# Reshaping a Nanobody Against a Bacterial AAA+ ATPase

The target was an AAA+ superfamily ATPase from Gammaproteobacteria, possibly a single domain of it: MPLVIEQDDRLWGVEVKKVASVQSKDGRGLARLAEQAGPSWQGGILLYTGTNTLRLEDIPSAFAVPMDQLWNKDIR

The starting binder was this nanobody, numbered sequentially rather than by an antibody scheme: QVQLQESGGGLVQAGGSLRLSCAASGRTFRILAMGWFRQAPGKEREFVAAIFWDEDSTYDADSVKGRFAISRDNAKNTVYLQMNSLKPEDTAVYYCAALIAIVKGGGLEIKDYWGQGTQVTVSS

Predicted complex (target, then binder):
Amino acid sequence: MPLVIEQDDRLWGVEVKKVASVQSKDGRGLARLAEQAGPSWQGGILLYTGTNTLRLEDIPSAFAVPMDQLWNKDIR
Amino acid sequence: QVQLQESGGGLVQAGGSLRLSCAASGRTFRILAMGWFRQAPGKEREFVAAIFWDEDSTYDADSVKGRFAISRDNAKNTVYLQMNSLKPEDTAVYYCAALIAIVKGGGLEIKDYWGQGTQVTVSS
Repeated sequence: MPLVIEQDDRLWGVEVKKVASVQSKDGRGLARLAEQAGPSWQGGILLYTGTNTLRLEDIPSAFAVPMDQLWNKDIR
Repeated sequence: QVQLQESGGGLVQAGGSLRLSCAASGRTFRILAMGWFRQAPGKEREFVAAIFWDEDSTYDADSVKGRFAISRDNAKNTVYLQMNSLKPEDTAVYYCAALIAIVKGGGLEIKDYWGQGTQVTVSS
């Protein structure tokens, strides 16, 4: 199930899948959330194990993002 | 904003076990994932294990698979790294890291936060 982030009637979704290639079924949770949120939907992210950031065509304002792009190697 | 506090490091003999803890505190935030990285002297920092807040999905580095286990406490923003069958090669500073979702400027931003590290030393 996607993680839901809500602020001031605005909604975002984040979902995680252990897949290197995104198929339409992988975004079903985000798609359902977007439909339920209606006008409140602002966008979503599908974190996956692939290498490229991809647009999720069936979901408004949603992208598949590689997990490793989010971890920072810099340490103070 | 967000502070990460590691604990549980120390000196242990090879074959032994340690349990690391990391507690996240600070302003209201949405945790997406927490995990552990480590850095031995003269080496680059490497990924050890992570747990995501979705369905508690876990990921482990091959070098620790079967020996280390990451878990979390649902009542607290705290993760644990159970380290078993420790080897001298596991000697490193272990850093807790978190991925936090923040709404900023009308959009969603994901930021990483890091603890100060805790030393784990495995003697032969």

Every structure and effect below came from computational prediction, with nothing measured in a laboratory.

## 1. D54Y and G106A

The binder's D54, in CDR2, rested against target V16, while G106 in CDR3 grazed target R10 and W12. With D54Y and G106A, predicted binding was essentially unchanged. The binder shifted, bringing Y54 onto target L3 and leaving A106 skimming W12. Contacts gained and lost elsewhere may have balanced out. The starting design remained the parent, the best design so far and the source of each new mutant.

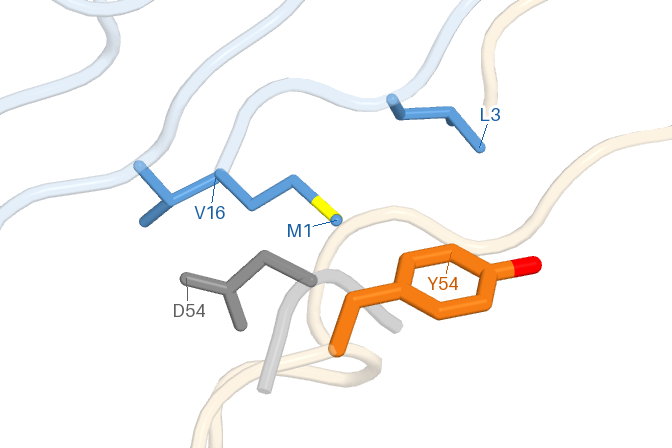
D54Y is shown near target M1, L3 and V16, with the old side chain gray, the new one orange and target residues blue. Only one of the repeated predictions is pictured each time, with dashes for its possible hydrogen bonds; the description keeps to bonds found in a majority of the models.

## 2. F52S and E109G

F52S removed a CDR2 ring that lay against target V16 and M67, and E109G removed a CDR3 side chain with no lasting target contact. Predicted binding was reduced, and the mutant was dropped. It could not be placed reliably on the target, so the contacts offered no explanation and neither swap could be blamed alone.

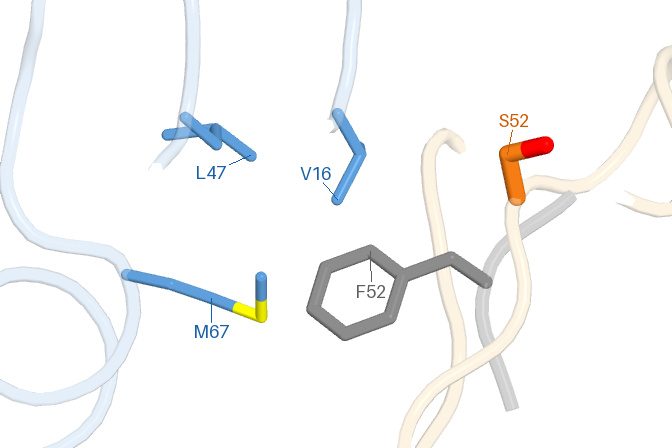
F52S is shown with target V16, L47 and M67.

## 3. F52D and L108H

This mutant put aspartate in place of the same ring and histidine in place of CDR3's L108, which touched target I5 and W12. The pair sharply reduced predicted binding and was discarded. No dependable pose emerged. Burying a charge or a polar ring against hydrophobic side chains is costly, and either swap may have incurred that cost.

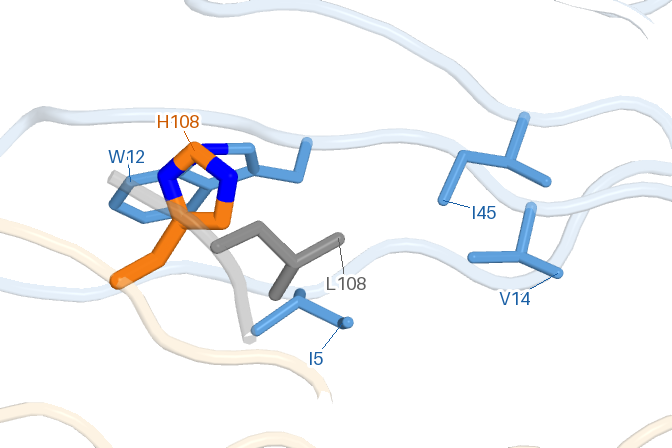
L108H appears beside target I5, W12, V14 and I45.

## 4. L108V

A single swap shortened the binder leucine that lay on target I5 and W12. Predicted binding was reduced, so leucine stayed. The new contacts were uncertain, but valine is also hydrophobic, which suggested that reach or shape mattered here as well.

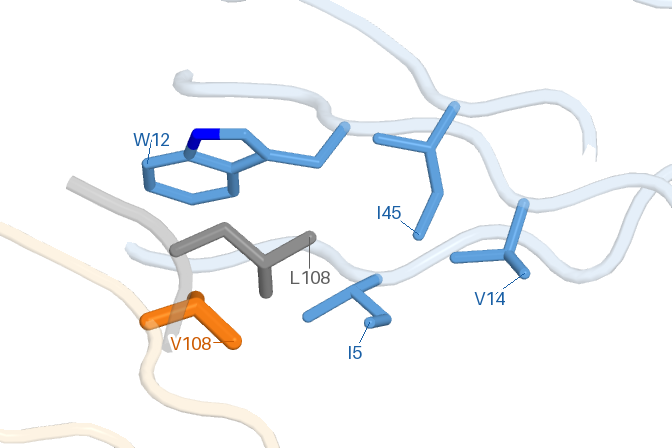
Target I5, W12, V14 and I45 are drawn around L108V.

## 5. L108Y and D112G

Tyrosine replaced L108 against target I5 and W12, while glycine replaced D112, a CDR3 residue that just brushed target L70 and W71. The result was a large reduction in predicted binding, and the parent was retained. The pose was unresolved. A broad, rigid ring may have fitted the leucine's site poorly, though added loop flexibility from glycine could also have contributed.

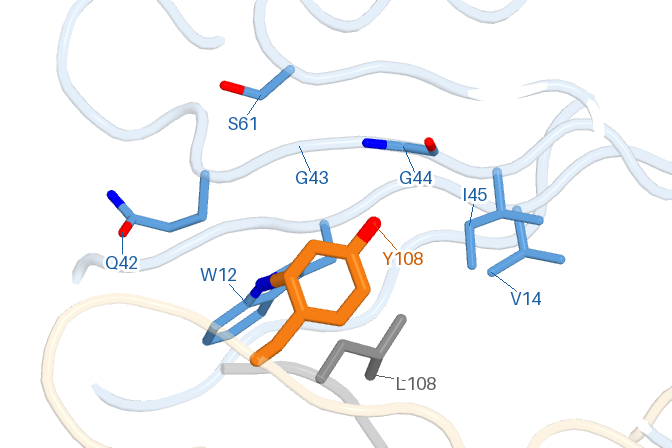
L108Y is shown among target residues including W12, V14 and I45.

## 6. Y59H and L99I

In the parent, CDR2's Y59 leaned on target K18 and CDR3's L99 on target L70 and W71. Swapping them for histidine and isoleucine reduced predicted binding, and neither was kept. No trustworthy contacts could be read. The smaller ring at 59 or the repositioned branch at 99 might have loosened the fit.

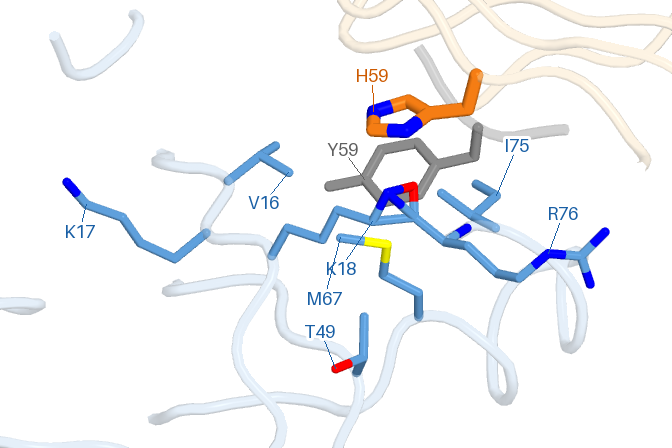
Y59H appears with target residues including K18, T49 and M67.

## 7. D54V and A101F

D54V made the binder residue beside target V16 hydrophobic, and A101F enlarged a CDR3 residue touching target I5. Predicted binding stayed about level, leaving the parent in place. In a shifted pose, V54 met target L3 and V14, and F101 spread across I5, W12, V14 and I45. However, binder L32 lost target V14 and binder F52 lost V16, so the new packing seemed to be an exchange for the old.

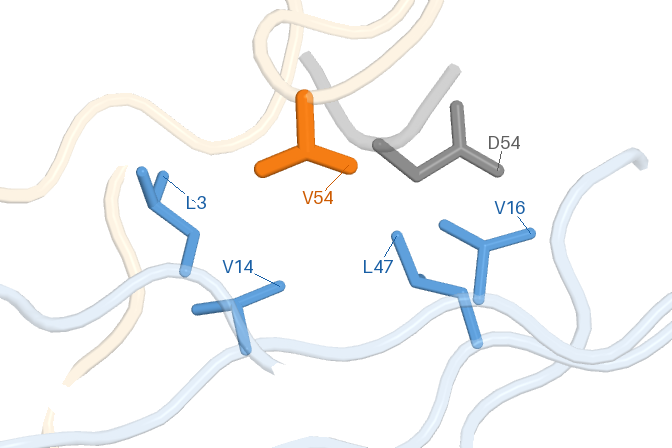
D54V is shown near target L3, V14, V16 and L47, with the old binder overlaid on the new pose.

## 8. D54I and V103A

Isoleucine took the place of D54 next to target V16, and alanine that of CDR3's V103, which contacted target Q7 and W12. This mutant had reduced predicted binding and was set aside. Its placement was uncertain. Because other mutants had tolerated tyrosine and valine at 54, lost bulk at 103 was the likelier cause, although it was not tested alone.

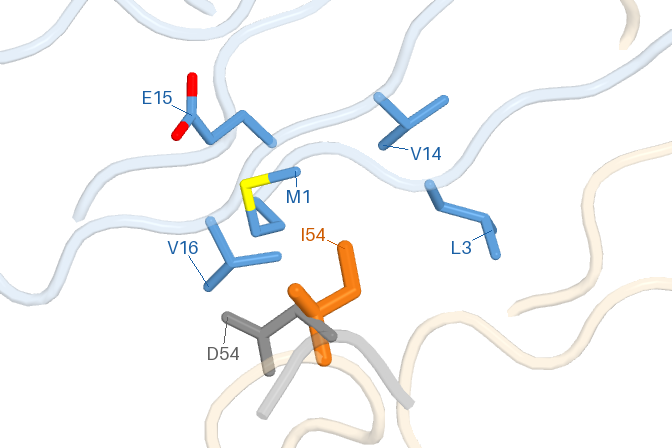
D54I appears beside target M1, L3, V14, E15 and V16.

## 9. A33P and Y59F

A33P altered a CDR1 residue touching target W71, and Y59F removed the hydroxyl from the ring against target K18. Predicted binding was reduced, and the parent stood. Without a reliable pose, the cause stayed open: proline restricts the backbone and lacks an amide hydrogen, while phenylalanine gives up a polar group.

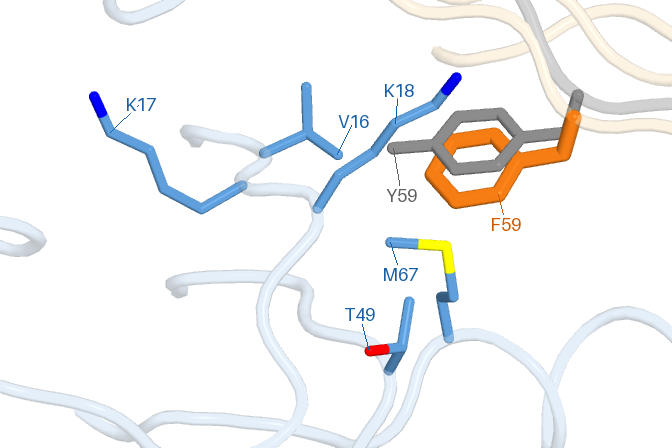
Y59F is shown with target V16, K17, K18, T49 and M67.

## 10. L32I and L108Q

Two binder leucines were swapped, CDR1's L32 on target V14 and CDR3's L108 on target I5 and W12. Predicted binding was greatly reduced, and both leucines were retained. No convincing pose was found. Glutamine's polar amide probably suited the hydrophobic patch poorly, in line with the other losses at 108, but L32I may have shared in the effect.

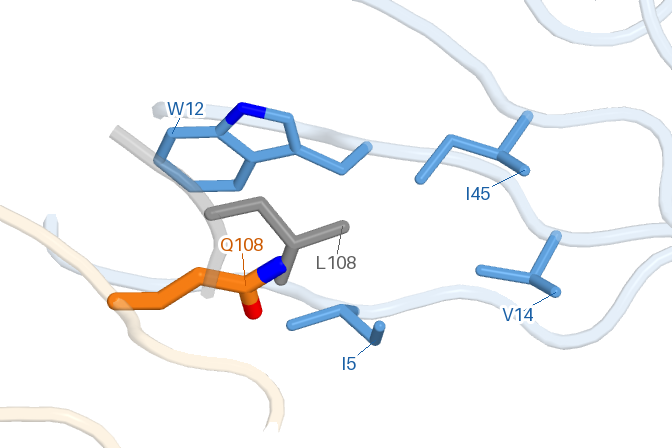
L108Q is overlaid on the earlier design's pose, near target I5, W12, V14 and I45.

## 11. G35W and T58E

Tryptophan replaced CDR1's G35, which made only glancing contact with target W71, and glutamate replaced CDR2's T58, which had no consistent partner. Together they reduced predicted binding and were abandoned. The binder's position was unclear. So large a ring may have crowded the space used by target W71, though the new charge could not be excluded as a cause.

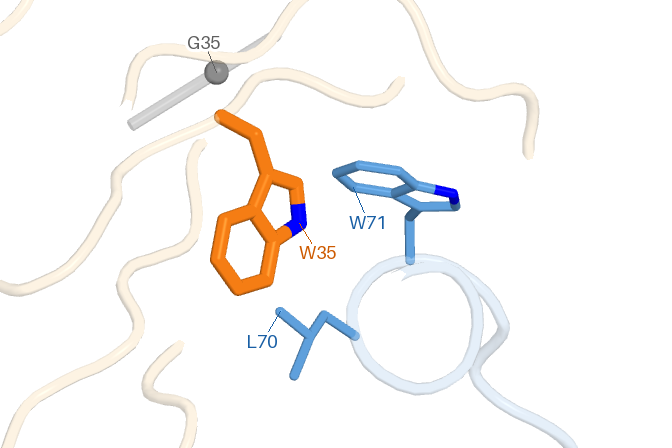
G35W appears next to target L70 and W71.

## 12. L32F and A97W

Aromatic rings were introduced at L32, which touched target V14, and at CDR3's A97, which touched target W71. There was no appreciable change in predicted binding, and the swaps were not adopted. The binder moved so that F32 met target L3 and L70. W97 lay against target W71, but binder A33 and L99 lost their hold on it, suggesting that the bulk was accommodated by rearrangement.

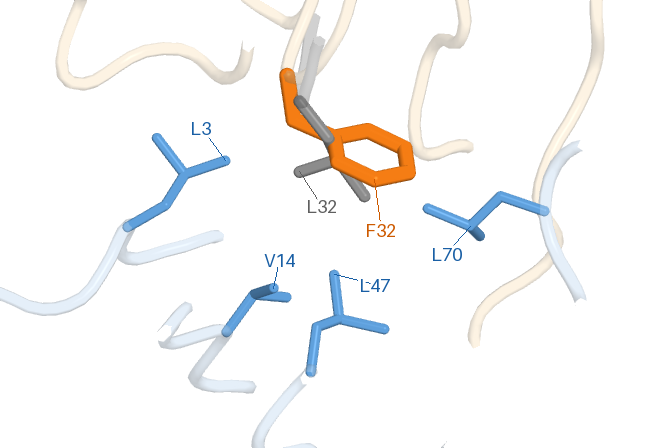
L32F is shown with target L3, V14, L47 and L70.

## 13. L108W and D112N

L108W put the largest side chain where leucine met target I5 and W12, while D112N neutralized the residue skirting target L70 and W71. Predicted binding was reduced, and the mutant went no further. Its contacts could not be established. Every mutant lacking L108 had fared worse than the parent, which pointed to a site closely matched to leucine.

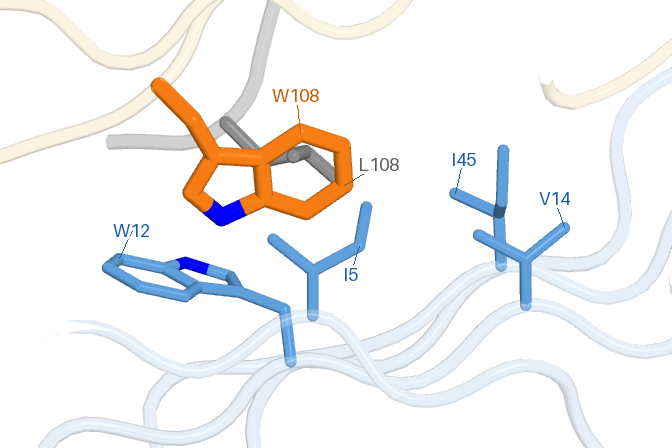
Target I5, W12, V14 and I45 are drawn around L108W.

## 14. A97L and V103T

Leucine replaced A97 against target W71, and threonine replaced V103 against target Q7 and W12. Predicted binding was much the same, so the parent was kept. The pose shifted, with L97 on target W71 and binder A33 off it. T103 preserved valine's contacts, probably through its similar shape, and added a hydrogen bond to target Q7. Such a bond may gain little when it merely replaces bonds to water.

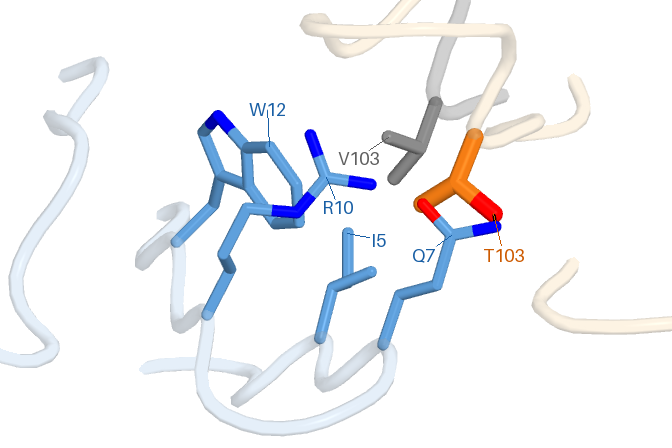
V103T appears with target I5, Q7, R10 and W12.

## 15. M34V and E109G

CDR1's M34 scarcely reached target W71, and CDR3's E109 had no regular contact with the target. Swapping them for valine and glycine improved predicted binding, and this mutant became the parent.

Neither new residue engaged the target more closely. Elsewhere, binder R30 gained a hydrogen bond to the backbone of target E6, and binder A97 lost contact with W71. The benefit was probably indirect, perhaps through loop positioning, and could not be assigned to either swap.

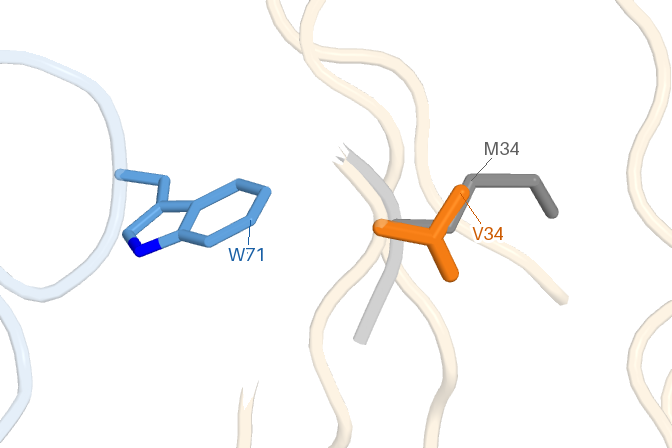
M34V is shown near target W71.

## 16. D56G and D112A

Two binder aspartates were removed: D56 in CDR2, which had no persistent target contact, and D112, which now grazed only target L70. Predicted binding improved, and both swaps were carried forward.

G56 still had no steady partner, while A112 lightly touched target L70, W71 and D74. Binder L32 gained target L47 and binder F52 gained K17 and K18, although the R30 hydrogen bond and contacts made by binder W53 and A101 were lost. Removing negative charge near target D74 may have helped, as might a more pliable CDR2.

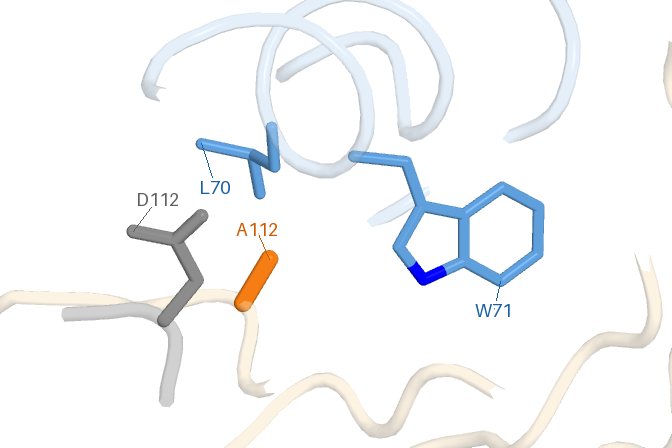
D112A appears beside target L70 and W71.

## 17. L99M

In this parent, L99 nestled against target M67, L70 and W71. Swapping it alone for methionine reduced predicted binding severely, so leucine was kept. M99 touched the same residues, while binder L32 lost target L47 and binder R45 lost I75. Those changes hardly explained so large an effect. Leucine's compact, branched end may have filled the site better than methionine's flexible chain.

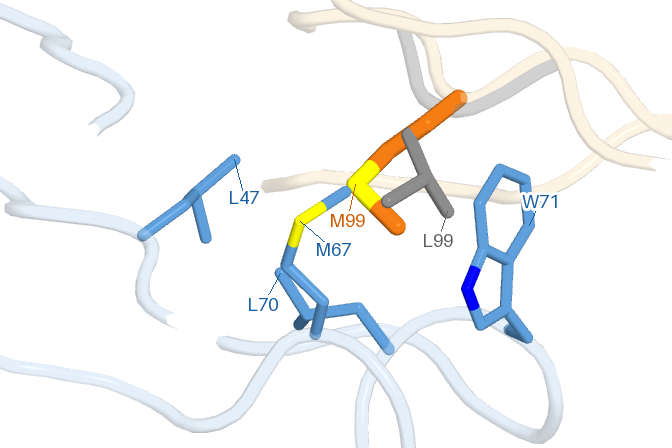
L99M is shown with target L47, M67, L70 and W71.

## 18. F52S

Serine replaced F52, whose ring now spanned target V16, K17, K18 and M67. Predicted binding was improved, and the mutant became the parent.

S52 kept only target V16, but binder S57 gained target K18 and binder Y59 gained M67. The smaller residue may have let the rest of CDR2 settle closer, outweighing contacts lost elsewhere and the approach of binder E55 to the like-charged target E15. F52S with E109G had reduced predicted binding in the starting design, so its benefit apparently depended on one or more of M34V, D56G and D112A.

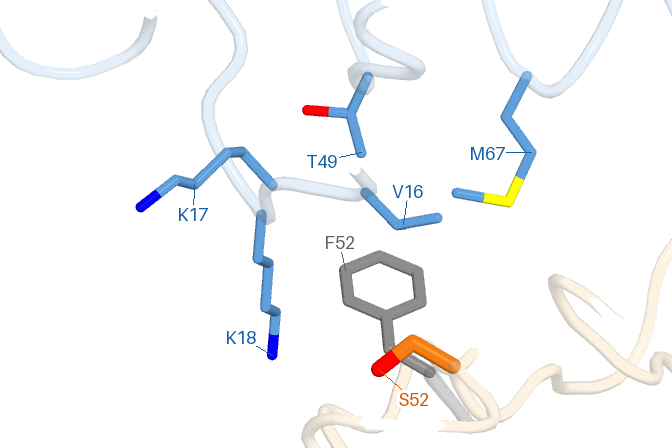
F52S appears with target V16, K17, K18, T49 and M67.

## The resulting design and what the target wants

The best design carried M34V, F52S, D56G, E109G and D112A: QVQLQESGGGLVQAGGSLRLSCAASGRTFRILAVGWFRQAPGKEREFVAAISWDEGSTYDADSVKGRFAISRDNAKNTVYLQMNSLKPEDTAVYYCAALIAIVKGGGLGIKAYWGQGTQVTVSS

Its predicted binding was greatly improved over the start, although the modelled interface was only moderately certain.

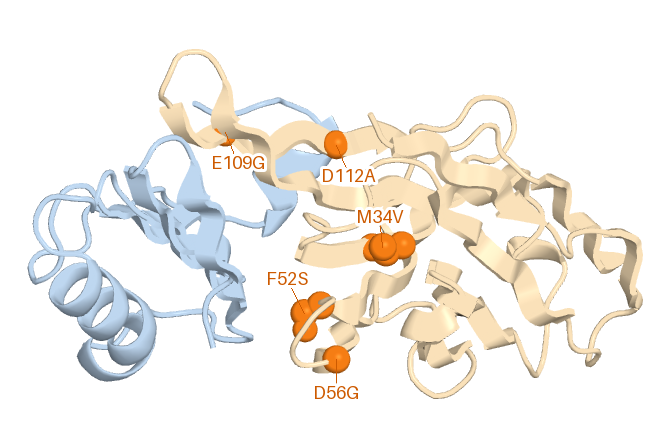
The whole final complex is shown with the target pale blue, the binder pale orange and side chains that differ from the start as orange spheres.

The predictions favored closely fitted aliphatic side chains in CDR3. Binder L99 lay against the target's helical M67, L70 and W71, and L108 against its strand residues W12, V14 and I45. Both were best left as leucine, since even conservative single swaps reduced predicted binding. Binder I110, never varied, touched target I45, L47 and L70 and formed a backbone hydrogen bond with I75. Position 103 appeared to want a valine-sized residue against target W12, while binder A33, F37, A97 and A112 gathered around target W71.

In CDR2, the predictions favored keeping Y59 against target K18, T49 and M67, beside a hydrogen bond from the backbone of binder T58 to K18. Serine at 52 was favored only after other swaps were in place. Small, uncharged residues at 56, 109 and 112, and valine at 34, featured in the gains, though none was tested alone.

Mutants with polar or aromatic residues at 108, proline at 33 or tryptophan at 35 were disfavored, although each carried a second swap. Extra bulk at 32, 54, 97 or 101 at best rearranged contacts without improving predicted binding.